Student: What is the target, and where does the binder sit?

Tutor: It is the WIF domain of the Drosophila tyrosine-protein kinase Dnt. An 86-residue minibinder covers a patch of helix, strand and loop with exposed hydrophobic side chains. Structures and outcomes alike are computed rather than measured, so they may be mistaken.

Student: The target sequence is: VFLNPVEVMRLLGVSAEVYYVREGHINNYALNFIVPVPANVKDISFTWQSLAGRGLPYSINVVSSDQEVLPRPAINVSHSGEIPTTIQTWSIALKCSGLKAAEVDVTVSLEVVLNRSLNNVTHLVFRRKKIC

The starting binder is: GHHYSRFLYLLPNRKKMRRLLRRLRREFPENARFIRRVLREVRRARTERELERVVRKYQYQVDALVAAAIEEGYLDPAEYPLRRSQ

Here is the predicted structure of the unmutated complex.
Amino acid sequence: VFLNPVEVMRLLGVSAEVYYVREGHINNYALNFIVPVPANVKDISFTWQSLAGRGLPYSINVVSSDQEVLPRPAINVSHSGEIPTTIQTWSIALKCSGLKAAEVDVTVSLEVVLNRSLNNVTHLVFRRKKIC
Amino acid sequence: GHHYSRFLYLLPNRKKMRRLLRRLRREFPENARFIRRVLREVRRARTERELERVVRKYQYQVDALVAAAIEEGYLDPAEYPLRRSQ
Repeated sequence: VFLNPVEVMRLLGVSAEVYYVREGHINNYALNFIVPVPANVKDISFTWQSLAGRGLPYSINVVSSDQEVLPRPAINVSHSGEIPTTIQTWSIALKCSGLKAAEVDVTVSLEVVLNRSLNNVTHLVFRRKKIC
Repeated sequence: GHHYSRFLYLLPNRKKMRRLLRRLRREFPENARFIRRVLREVRRARTERELERVVRKYQYQVDALVAAAIEEGYLDPAEYPLRRSQ
């Protein structure tokens, strides 16, 4: 799971890939910082691919810290399913209500089952600060 | 929600900030214009308060480059401890 260079440039204005998980390794540094979402950016995206030779079971939950300012963030993939074996990008719509200006925390929780025989669930939390 | 920043951790150490930024410039030449701008603003800041303002302005961009550098093995995460940025 990572942010591709287009998304990093769109959100931050720098050229980089930001990996949260790469080849089974978790980048806890990347998970511990908040990414700002500028006022003019109306969605955020994530890129993923299973390298396990098969799909990986997942679940996603998205929470806005202020439903009046930023109601109901909407994802464009199922809240549960399998991470595909091909590289894919999915997104979350972040539409401000327009009722007032505020910074709103958006928490994206992703749970992935990496090894079904051990019943291990990896819990990943991606933090965003949407400028409304 | 708390979050952490490695760039914020370096306050108020200008020497360590310049060392990090120069290393990021070498490893990510495509970001050199951005990094030169941050270096200029760090140099121009005369007080710790002004320096803190510069760091908070750029912390997200610099921390994204640090995350990329750690992933590529250019930086050791143990050398850059996290600091809460609230």

Does R6I/N31M/Y60F improve binding?

Tutor: No, predicted binding declines sharply. Originally, binder R6 rests on target Y29, binder N31 hydrogen-bonds to the backbone of target S15, and binder Y60 touches target I34 and P36 while bonding to K129. All three lose polar groups, but the variant cannot be placed reliably on the target, leaving the cause unclear.

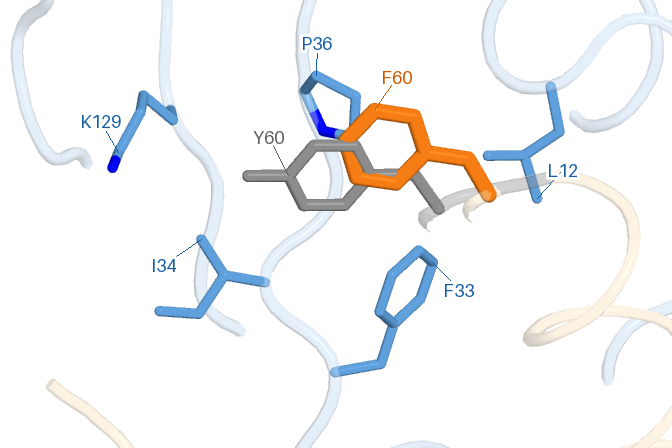
Y60F near target L12, F33, I34, P36 and K129, with the old side chain gray, the new orange and target residues blue. Only one of the repeated predictions is pictured each time, with dashes for its possible hydrogen bonds; some don't hold up in repeat predictions, and the text doesn't count them.

Student: Is D63N a better binder than the starting sequence?

Tutor: Yes, it is predicted to be far better, and becomes the parent sequence. In binder helix 4, aspartate only grazes target F33, whereas asparagine packs against it. In these surroundings, a neutral amide may sit more easily beside the ring than a charge does.

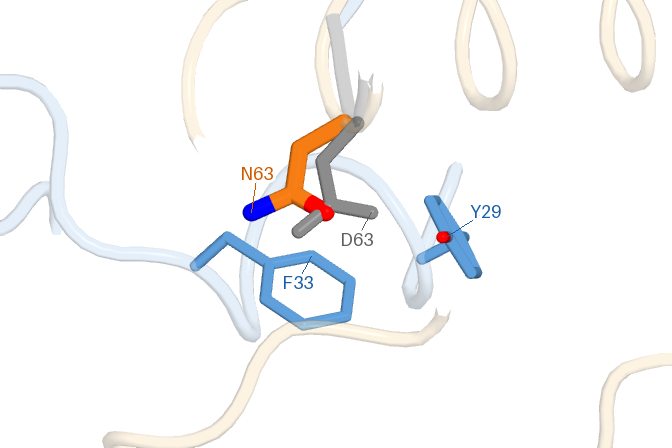
D63N beside target Y29 and F33.

Student: Does N63E damage the interface?

Tutor: Yes, predicted binding suffers badly. Glutamate still touches target F33 and adds packing and a hydrogen bond with Y29. However, binder Y60 loses target I34 and K129, and binder Q61 loses target L12. The longer, charged side chain may displace the helix.

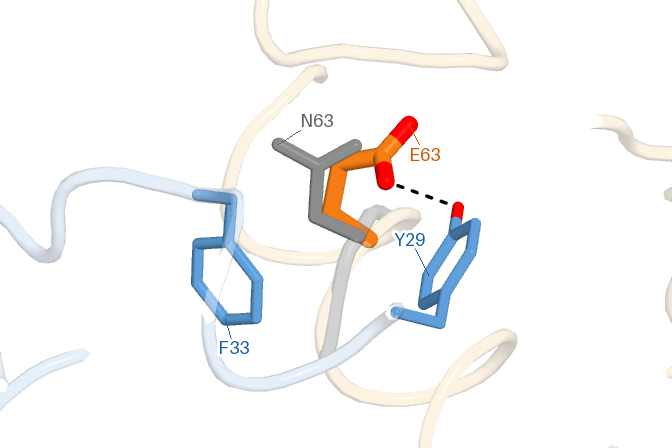
N63E beside target Y29 and F33.

Student: Does Y4H/R6Q/I70G/E71A improve on the parent sequence?

Tutor: Yes, modelled binding improves, and all four changes carry forward. Binder H4 lies against target I34, where tyrosine only brushed F33, and binder Q6 keeps arginine's contact with target Y29. G70 and A71 give up packing on target Y29, Y19 and R22, plus a salt bridge to R22. Meanwhile binder L75 and Y80 gain contacts with target Y29, and binder A64 with target L12. Smaller side chains may let the binder settle differently, though no change is isolated.

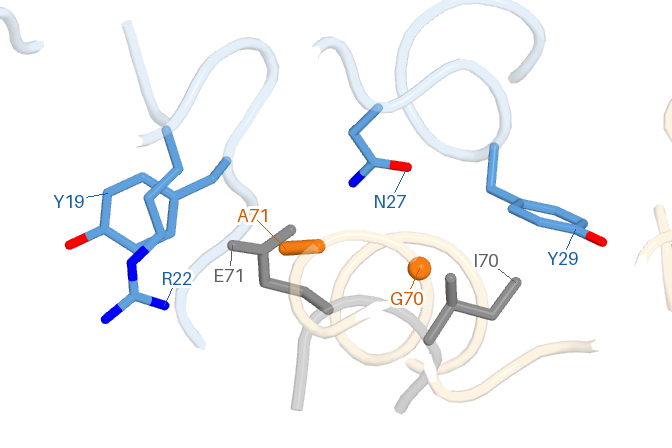
E71A and I70G near target Y19, R22, N27 and Y29.

Student: Is L75F a better binder?

Tutor: No, it is predicted to be poorer. Leucine in this binder loop nestles against target Y29, while phenylalanine finds no lasting contact. Binder Y80 also loses its backbone bond to that tyrosine, suggesting the bulkier ring unsettles the loop.

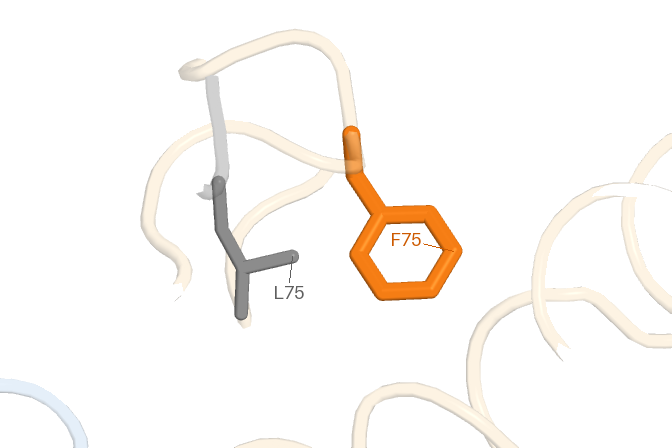
L75F, with the old binder laid onto the new pose.

Student: Does N31Y/F34V/Y60F/E72Y harm the interface?

Tutor: Yes, computed binding suffers greatly. Binder Y31 keeps the bond to target S15 and adds V14, but shrinking binder F34 removes its own contact with target V14. Binder F60 lacks the hydroxyl that bonded to target K129, and trades target F33 for L12. Binder Y72 touches target R22 without the former salt bridge. Any of these losses could contribute.

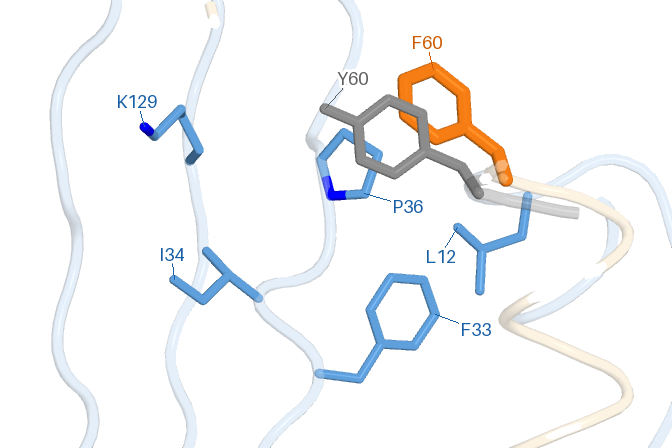
Y60F near target L12, F33, I34, P36 and K129.

Student: Does Y80H improve binding?

Tutor: No, predicted binding declines. Binder Y80 holds target Y29 through packing and a backbone hydrogen bond, and histidine keeps neither. The larger ring probably helps position that backbone.

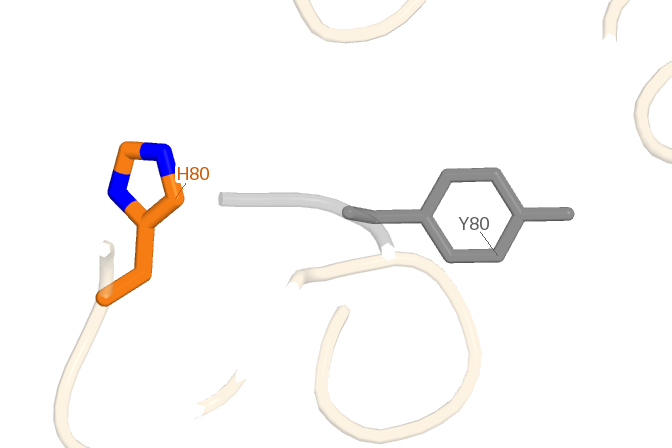
Y80H, with the old binder superimposed on the new pose.

Student: Is L82R better than the parent sequence?

Tutor: No, they are predicted to be on par, so leucine stays. It touches target N28 and Y29, whereas arginine has no steady partner. New contacts from binder H3 to target I34 and K129 may compensate.

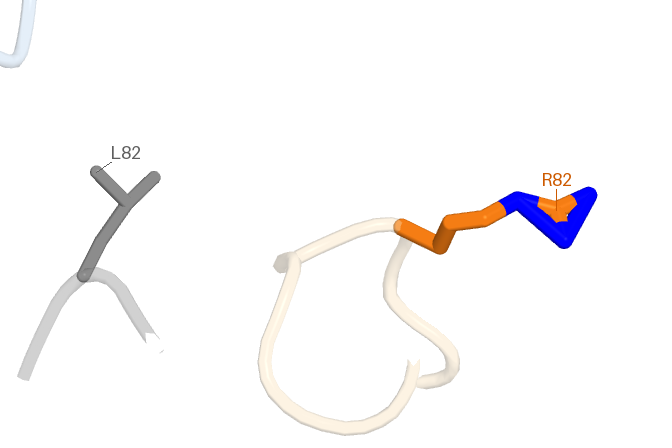
L82R, with the old binder overlaid on the new pose.

Student: Does H2Q damage the interface?

Tutor: No, binding is expected to hold, though the change is not kept. Histidine has no stable contact and glutamine only skims target I34, so this side chain seems to contribute little.

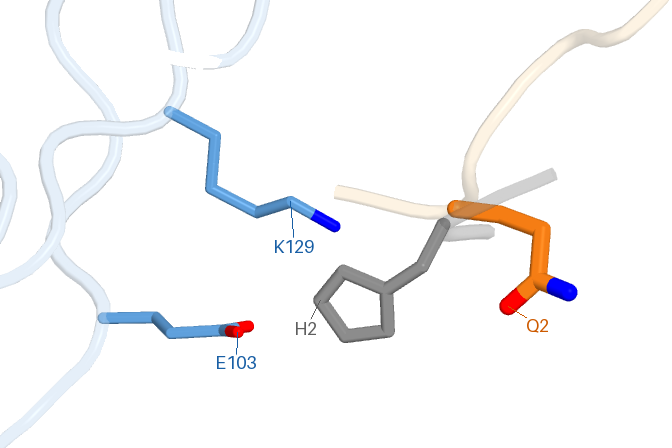
H2Q near target E103 and K129.

Student: Does N63D/G70I/Y80F improve binding?

Tutor: No, modelled binding falls steeply. Binder D63 still meets target F33, binder F80 preserves both contacts with target Y29, and binder I70 adds packing there. Yet binder L75, A64 and Y60 lose target Y29, L12 and K129, respectively. Isoleucine may crowd the interface, but its effect cannot be separated from the others.

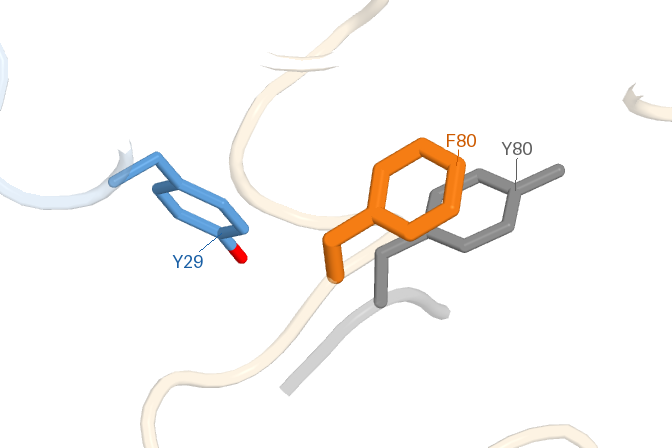
Y80F beside target Y29.

Student: Is H4F/Q59E/N63D a better binder?

Tutor: Yes, it is predicted to be better, and becomes the parent sequence. Binder F4 drops histidine's contact with target I34, position 59 makes no steady contact either way, and D63 stays against target F33. Binder H3 now reaches target F33 and I34, and binder G1 bonds to target K129 in place of binder Y60. This rearrangement may help. Aspartate's return suggests that asparagine's earlier advantage depends on context or is outweighed here.

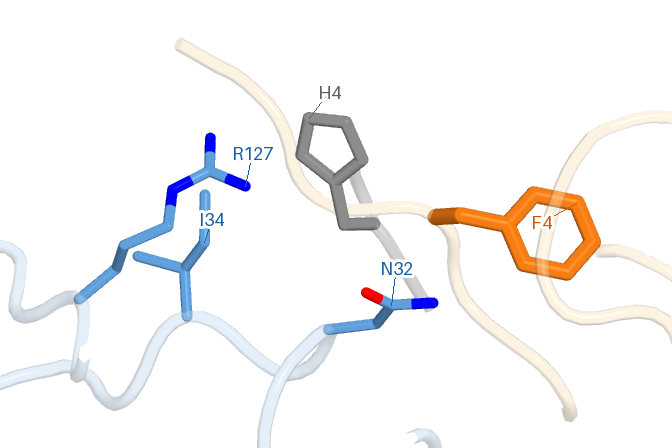
H4F near target N32, I34 and R127.

Student: Does D76L hurt the interface?

Tutor: Yes, predicted binding suffers. Both side chains scarcely reach target Y29, so local contacts do not explain it. Elsewhere, binder G1 loses target K129 and binder F28 loses target A16.

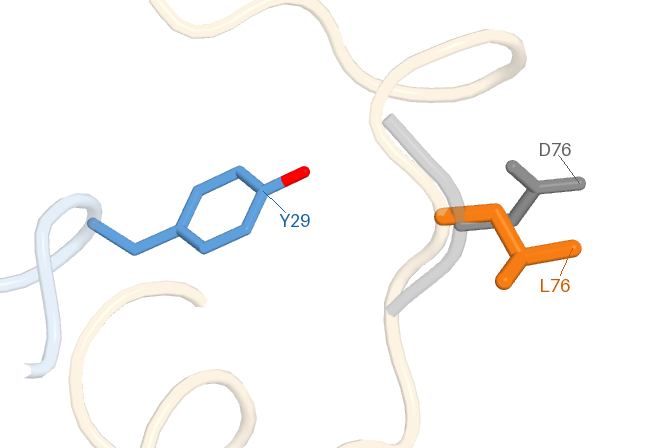
D76L near target Y29.

Student: Does Q6A improve binding?

Tutor: No, computed binding declines. Glutamine in binder helix 1 leans on target Y29, and alanine appears too short to reach. Binder H3 also lets go of target F33 and I34, although binder R83 gains target N32 and I34.

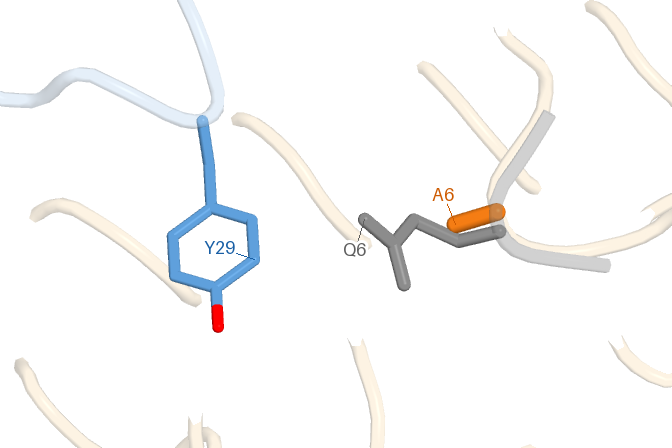
Q6A near target Y29.

Student: Is G70A better than the parent sequence?

Tutor: No, it is predicted to bind more poorly. Glycine just brushes target H25, N27 and Y29. Alanine packs against Y29, but contacts from binder G1, H3 and F28 are lost. Even a methyl group may shift the fit here.

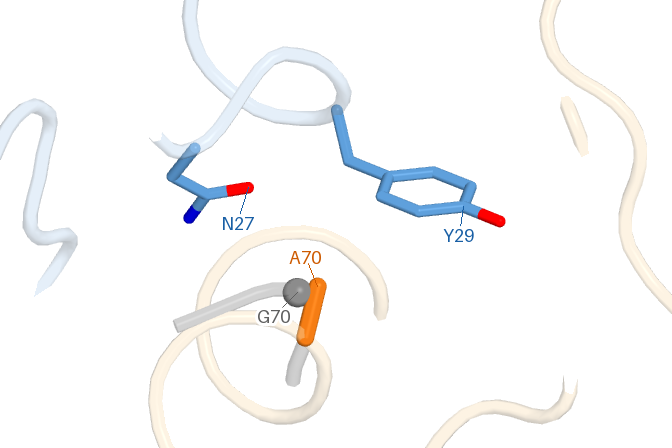
G70A beside target N27 and Y29.

Student: Which design is best overall?

Tutor: The one carrying Y4F/R6Q/Q59E/I70G/E71A relative to the start. It is predicted to bind far better than that sequence, with a confidently modelled interface.

Its sequence is: GHHFSQFLYLLPNRKKMRRLLRRLRREFPENARFIRRVLREVRRARTERELERVVRKYEYQVDALVAAAGAEGYLDPAEYPLRRSQ

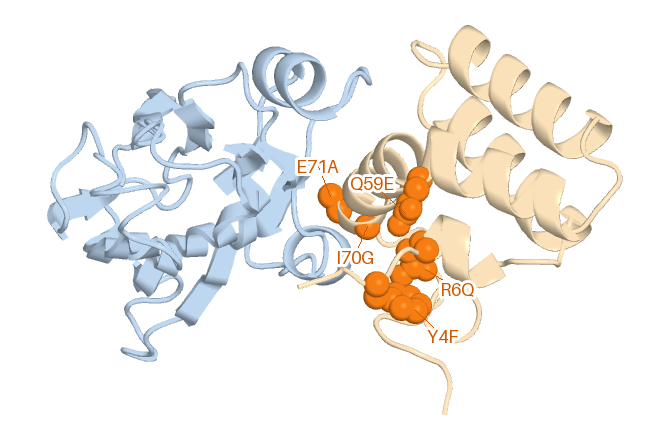
The final complex, with the target pale blue, the binder pale orange and side chains that differ from the start as orange spheres.

Student: What does this target want from a binder?

Tutor: The predictions favor surrounding target Y29 with binder Q6, L75 and Y80: a side chain long enough to reach, an aliphatic one and a large aromatic ring. They also favor glycine at binder position 70, apparently to leave room, and aspartate at 76, for unclear reasons.

Binder H3, Y60, D63, A64 and A67 cover target F33, while binder F34, Q61 and L65 cover target V14. Polar links join binder N31 to target S15 and binder E72 to target R22, though neither is varied alone. Binder positions 2 and 82 tolerate the changes tried.

The predictions disfavor glutamate at binder position 63, added bulk at 70 or 75, alanine at 6 and histidine at 80. Both variants containing Y60F fare badly, but each includes other changes. Judge any added contact by what happens to the rest of the interface.